The binder, a nanobody, covers a patch of strands and neighbouring loops and helices on a DUF159 family protein from Erythrobacteraceae. The patch mixes hydrophobic side chains with accessible backbone groups and several charged residues.

Target sequence: MLSVANPDSPFWIGNLRNREFRCLVPATSFMVWGSGTDYEGRRLRHWLAPEGEALFAFAGVWKDSEVPSFALITRPASPEVRALGAERMPLVLPGHEKAHALWLRGGWDRASALLETDPEAPLRELPTVDGD

Starting nanobody: EVQLQESGGGLVQAGGSLRLSCAASGSISGAFWLGWYRQAPGKQREVVAVILSGGTTNYVDSVKGRFTISRDNAKNTVYLQMNSLKPEDTAVYYCNVYFLGPGSVLEWGKGTLVTVSS

This is the structural model for those sequences.
């Protein structure tokens, strides 16, 4: 999966400015790497989701190319994610339909404001289901 | 563009059940997500249940174990089975669909009212 750390990158900016290439990437959770390791030397993982939301979306952009897929926009970690040891996180769009519509249909000058938005719902850490 | 129409809403006693249907005017088999949302009076529309393109389903915590989302691609229909209904489930229920592609938008149904009396 590709990611966009710099939205002004010449590789991505043309697609980002064209609302036809902006997309929503639905998810029910995401993972960040934590600081440190477990007793077997594996990096710690933290699974996160916005509290109380059955569905949220990352801001995405796709490109019709030899490596066809969408890319997630990333941002510097929020304070709660940084406290877990991660430097970056996916850009989680605010959990309401107006933000989703703005990302899909808005002009870039307004849609780009979402790049600096913290999640509206607090993030919660999800329990480990299997022995990751 | 796909048009969506919900049906199956109505008045029901607490503890009862309803099954909502959402008929699509075209194929839903390629949907990036299919969802049921609800909007109670004075509140924002919230996600209730979703099916993602990989087949994953999820639910808002308040309905887990009581509601089940499903689909029938041959009939282009999404369902929401609602069991053990509570008065706080009273809302207008909307289905929606999202397809990934150039110019894609969220497609919404017109809504169906569910009223749960105590």
């Amino acid at each position: 999966m590709l990611s966009v750390a710099n939205p002004d990158s010449p590789f991505w900016i043309g697609n980002l400015r064209n609302r036809e290439f902006r997309c929503l990437v639905p998810a029910t959770s995401f993972m960040v790497w934590g600081s440190g390791t477990d007793y077997e030397g594996r990096r710690l993982r933290h699974w996160l989701a916005p509290e109380g939301e059955a569905l949220f979306a990352f801001a995405g952009v796709w490109k019709d190319s030899e490596v066809p897929s969408f890319a997630l926009i990333t941002r510097p970690a929020s304070p709660e994610v940084r406290a877990l040891g991660a430097e970056r996180m996916p850009l989680v769009l605010p959990g309401h339909e107006k933000a989703h519509a703005l990302w899909l249909r808005g002009g870039w000058d307004r849609a780009s404001a979402l790049l600096e938005t913290d999640p509206e719902a607090p993030l919660r850490e999800l329990p480990t289901v299997d022995g990751d | 563009e796909v048009q969506l129409q919900e049906s199956g809403g109505g008045l029901v006693q607490a503890g009862g059940s309803l099954r909502l249907s959402c008929a699509a005017s075209g194929s839903i088999s390629g949907a990036f997500w299919l969802g049921w949302y609800r909007q109670a009076p004075g509140k924002q529309r919230e996600v209730v249940a979703v099916i993602l393109s990989g087949g994953t389903t999820n639910y808002v915590d308040s309905v887990k174990g009581r509601f089940t989302i499903s689909r029938d691609n041959a009939k282009n229909t999404v369902y929401l089975q609602m069991n053990s209904l509570k008065p706080e489930d009273t809302a207008v229920y909307y289905c929606n669909v999202y397809f990934l592609g150039p110019g894609s938008v969220l497609e919404w149904g017109k809504g169906t009212l569910v009223t749960v009396s105590s």

Numbering is sequential along each chain, with no antibody scheme applied. All structures and binding effects here are model predictions, so experiments might show something different.

At the start, the binder's CDR1 residues Phe32 and Trp33 lie against target Pro26, while CDR2 reaches target Thr28, Ala54 and Leu55. CDR3 contacts target Glu20, Cys23, Leu24, Trp62 and Phe70, among others. Framework Arg45 and Asp61 form salt bridges with target Glu97 and Arg124. Each edit is made on the best design so far, called the baseline.

Trial 1, S104G in CDR3, leaves predicted affinity about the same. The binder's Ser104 only grazes target Leu104. Glycine makes a backbone hydrogen bond to target Arg105, and binder Leu52 gains contact with target Ala27, but these bring no clear net benefit. Serine stays.

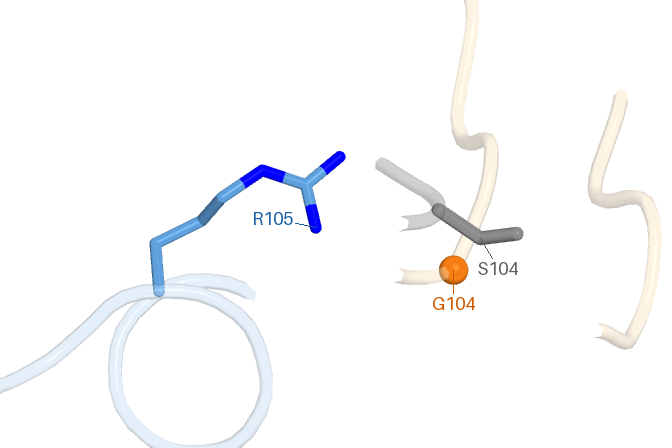
S104G near target Arg105, with the old side chain in gray, the new residue in orange and the target in blue. Throughout, dashed lines are the polar contacts of just the one model drawn; the text follows the consensus of the predictions, so the two can differ.

Trial 2, L100Q in CDR3, is predicted to strengthen binding. Like leucine, glutamine rests against target Cys23, Trp62 and Phe70, and it adds a hydrogen bond to the backbone of target Leu24. An amide may suit a site where aromatic rings adjoin polar backbone. Although binder Val105 loses contact with target Arg105, L100Q enters the baseline.

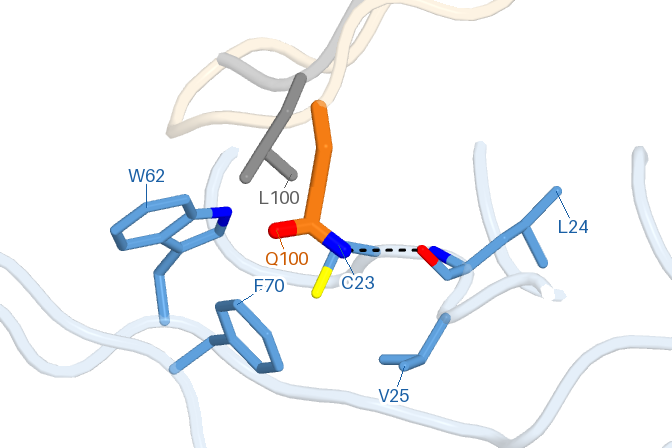
L100Q among target Cys23, Leu24, Trp62 and Phe70.

In trial 3, P102M in CDR3, predicted affinity decreases. Both proline and methionine lie against target Phe21 and Trp62, so the contacts do not explain the difference. Proline's ring restricts the backbone and may help hold the loop in shape. It is retained.

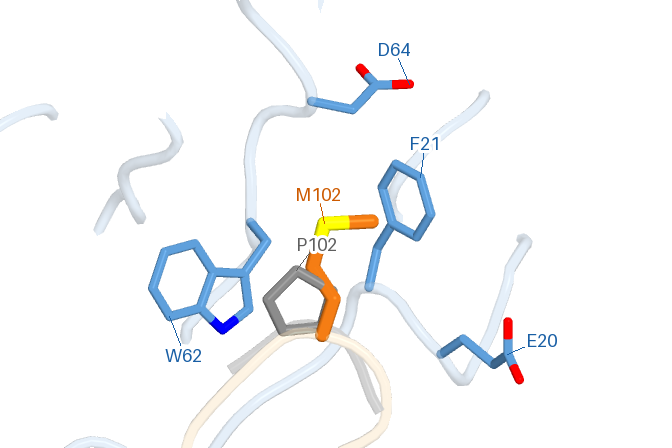
P102M beside target Phe21 and Trp62.

Trial 4, S104D, is strongly disfavored by the calculation. Serine lightly brushes target Glu20, Arg22, Cys23 and Leu104. The aspartate variant cannot be placed reliably on the target, leaving no new contacts to interpret. A carboxylate may be costly to accommodate here, particularly near Glu20. The edit is dropped.

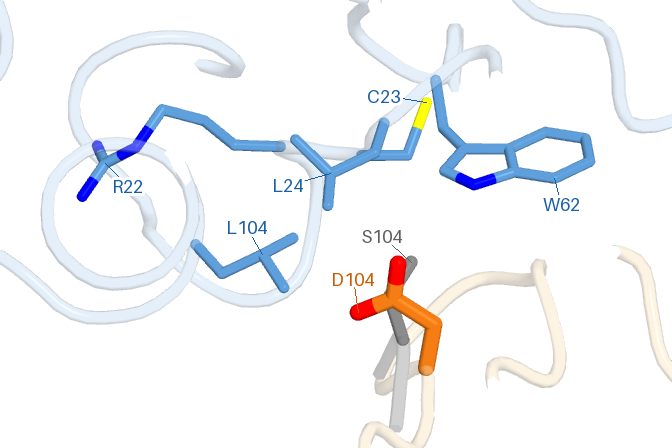
S104D with target Arg22, Cys23 and Leu104.

Trial 5, F32S in CDR1, gives a better predicted binder. Phenylalanine sits against target Pro26, which serine hardly reaches. Binder Gln100 also loses its hydrogen bond to target Leu24 and its contact with Phe70. These losses do not account for an improvement, though a small polar residue might let the surrounding interface settle more comfortably. The baseline is now F32S+L100Q.

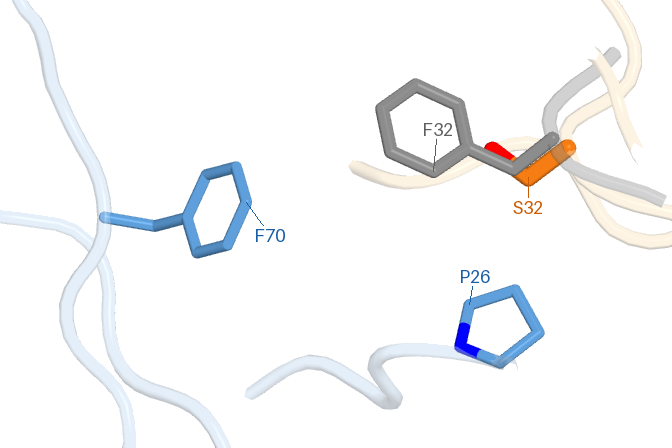
F32S near target Pro26 and Phe70.

For trial 6, Q100F, the predicted effect is negative. Phenylalanine keeps glutamine's contacts with target Cys23 and Trp62 and adds Val25 and Phe70, but binder Pro102 loses contact with target Phe21. The ring may gain its packing at the expense of the rest of CDR3. Gln100 stays.

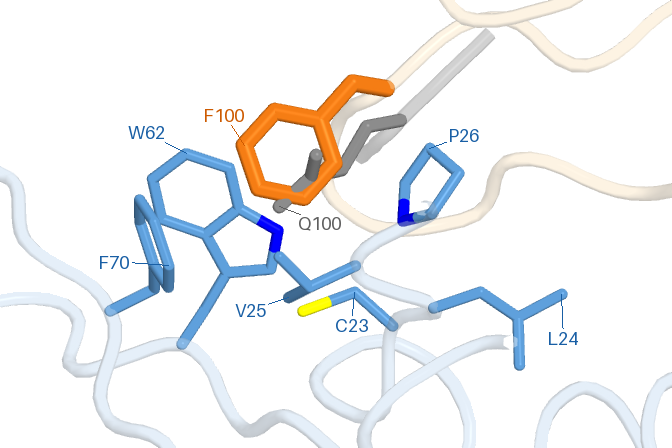
Q100F among target Cys23, Val25, Trp62 and Phe70.

Trial 7, the reversion Q100L, is predicted to weaken binding. Leucine touches target Phe70 as well as Cys23 and Trp62, and binder Pro102 again comes away from target Phe21. Glutamine is thus preferred, and kept, even in a baseline lacking its hydrogen bond to target Leu24. That bond is unlikely to be the whole explanation for trial 2.

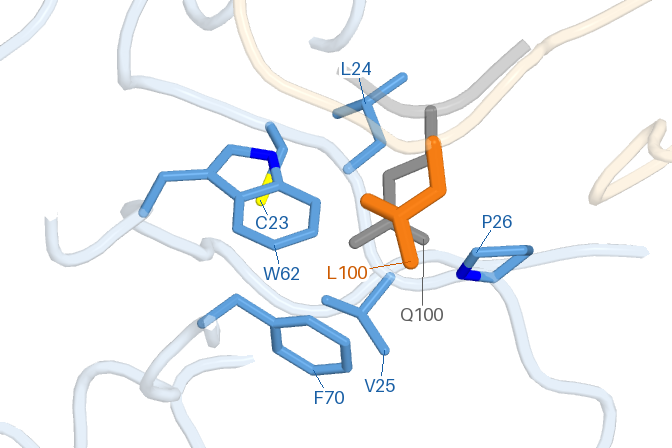
Q100L with target Cys23, Trp62 and Phe70.

With trial 8, S104K, predicted affinity decreases sharply. Where serine makes only glancing contacts, lysine lies against target Leu104 and hydrogen bonds to the backbones of Arg19, Arg22 and Leu104. Binder Asp61 also regains its salt bridge with target Arg124. However, binder Pro102 loses target Phe21, and the backbone hydrogen bond between binder Gly103 and target Glu20 disappears. The loop's existing fit seems to matter more than the added bonds, and the baseline stands.

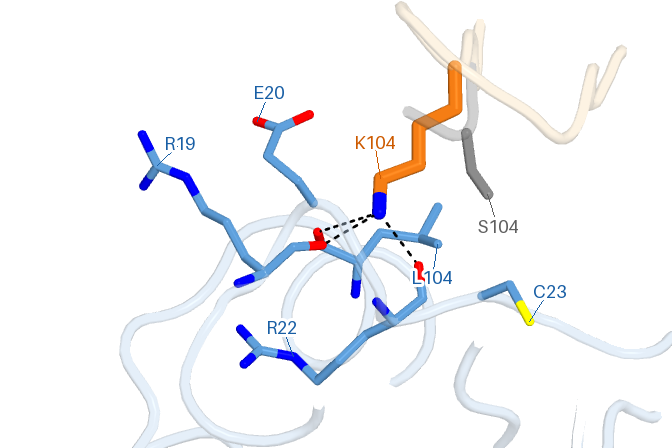
S104K beside target Arg19, Glu20, Arg22 and Leu104.

Trial 9, P102G, yields a much poorer predicted binder. Proline's packing against target Phe21 and Trp62 gives way to faint contact with Glu20 and Trp62. Binder Gln100 also loses Trp62, and binder Gly103 loses its backbone bond to Glu20. The returning salt bridge from binder Asp61 to target Arg124 does not compensate. Glycine probably removes both a packing surface and a restraint on the loop, so proline remains.

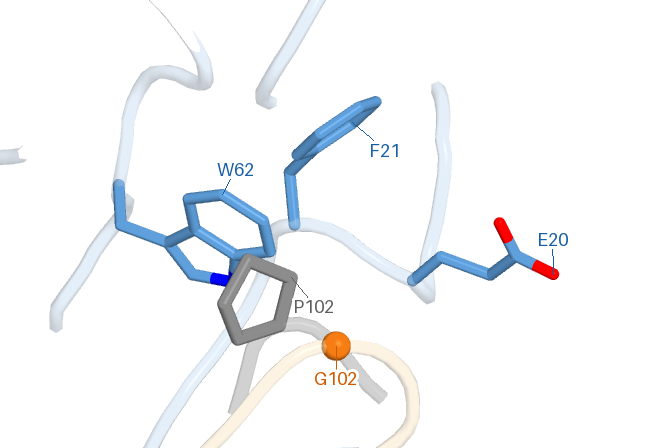
P102G near target Glu20, Phe21 and Trp62.

The calculation disfavors trial 10, S32L. Leucine restores the packing against target Pro26 that serine lacks, and binder Gln100 recovers its hydrogen bond to the target Leu24 backbone. Even so, serine stays, having outperformed both leucine and phenylalanine. Small size or polarity appears more useful here than covering Pro26.

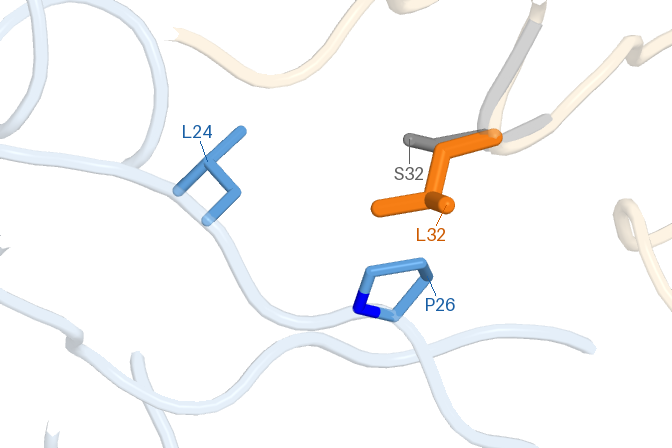
S32L beside target Leu24 and Pro26.

In trial 11, G101H in CDR3, the predicted effect is roughly neutral. Glycine's backbone hydrogen bonds to target Trp62, whereas histidine only skims that residue. Binder Gln100 and Val105 gain contacts with target Phe70 and Arg105 respectively, while binder Val47 loses target Ala54. The changes may cancel out, and glycine is kept.

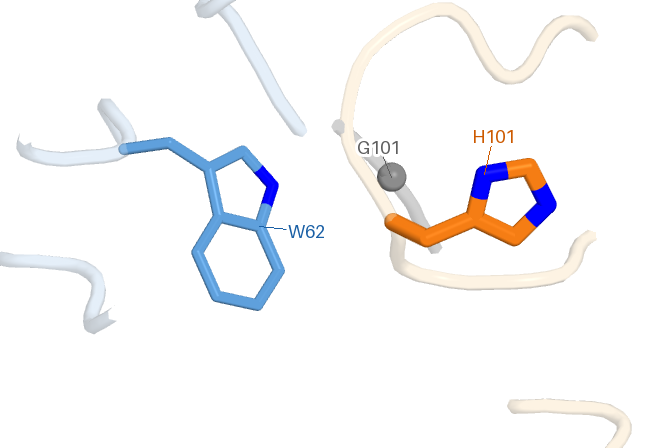
G101H next to target Trp62.

Trial 12, Y98E in CDR3, is predicted to weaken binding greatly. Tyrosine hydrogen bonds to the backbone of target Leu24 and rests against both Leu24 and Leu104. With glutamate, no dependable bound arrangement emerges. A shorter, charged side chain is probably a poor substitute for an aromatic ring beside two leucines. Tyr98 stays.

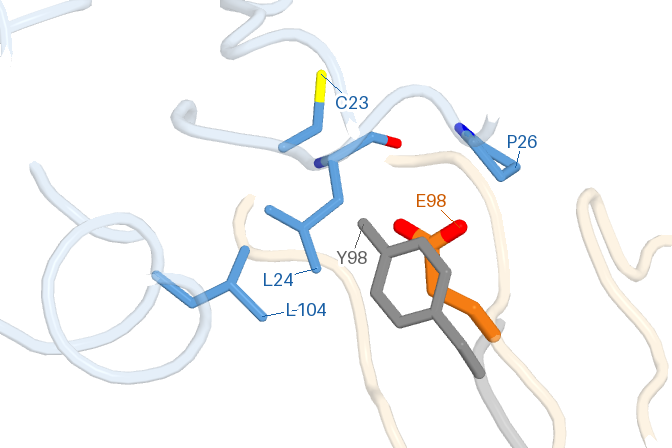
Y98E with target Cys23, Leu24, Pro26 and Leu104.

Trial 13, P102W, has a negative predicted effect. Tryptophan keeps proline's contacts with target Phe21 and Trp62 and extends to Asp64 and Pro68, but binder Gln100 loses Trp62. With methionine, glycine and tryptophan all falling short, proline's compact, constrained shape is the likely advantage. The baseline is unchanged.

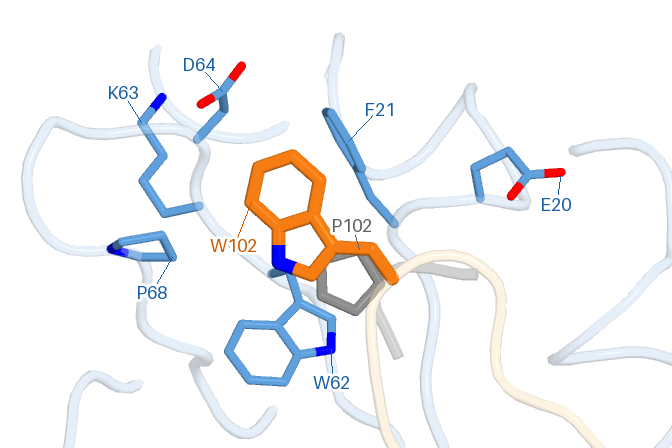
P102W among target Phe21, Trp62, Asp64 and Pro68.

Predicted affinity holds about steady in trial 14, T56K in CDR2. Threonine scarcely meets target Thr28, while lysine hydrogen bonds to it. Binder Asn58 meanwhile loses its packing against target Ala54, which may offset the gain. The edit is not carried forward.

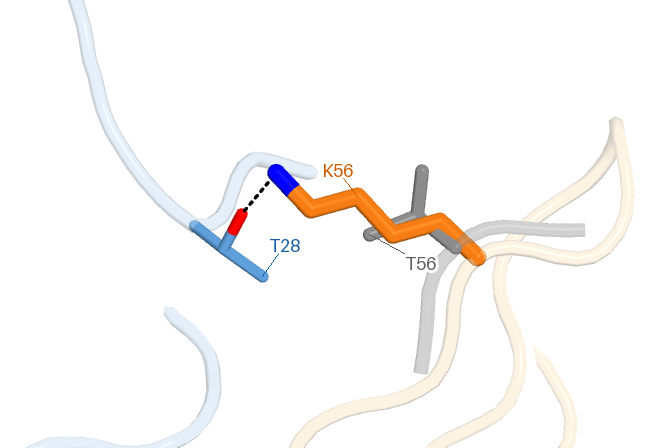
T56K next to target Thr28.

Trial 15, Q100I, produces a poorer predicted binder. Isoleucine keeps the contact with target Cys23 but trades Trp62 for Phe70. Its branching close to the backbone may fit less well, and like leucine and phenylalanine it lacks a polar tip. Glutamine remains.

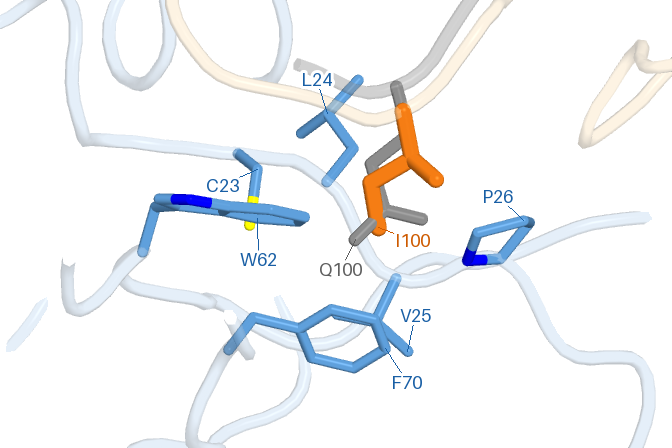
Q100I with target Cys23, Trp62 and Phe70.

The best design overall is F32S+L100Q. It is a far better predicted binder than the starting nanobody, although confidence in its modelled interface is only moderate.

Final sequence: EVQLQESGGGLVQAGGSLRLSCAASGSISGASWLGWYRQAPGKQREVVAVILSGGTTNYVDSVKGRFTISRDNAKNTVYLQMNSLKPEDTAVYYCNVYFQGPGSVLEWGKGTLVTVSS

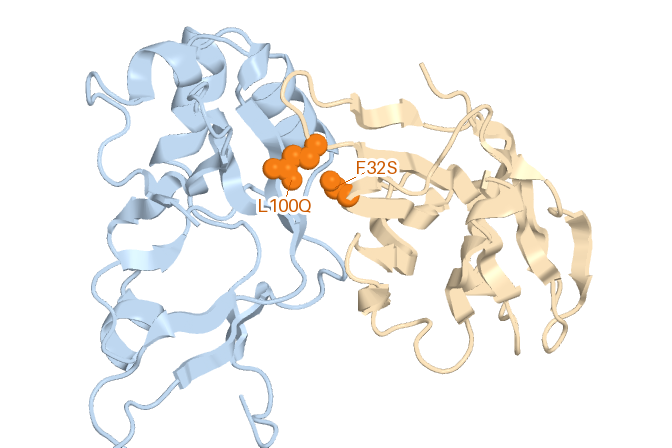
The final complex, with the target in pale blue, the binder in pale orange and the side chains changed by F32S+L100Q as orange spheres.

Against this target, the predictions favor a CDR3 that fits along the target's Glu20 to Leu24 stretch and against Trp62. On the binder, that means tyrosine at 98 for packing and a hydrogen bond to target backbone, glutamine rather than a hydrophobic residue at 100, and proline at 102. Position 104 does best small and uncharged. The bond from binder Gly103 to target Glu20 looks worth preserving, since its loss accompanies two large setbacks, though no edit isolates it.

Outside CDR3, the predictions favor a small polar serine at binder position 32. Binder Trp33 and Val50 cover target Leu55, binder Asn58 bonds to the target Ala54 backbone, and binder Arg45 pairs with target Glu97, but these positions are untested. The calculation disfavors glutamate at 98, either charge at 104, replacing Pro102, and hydrophobic bulk at 32 or 100, even where the edit adds contacts.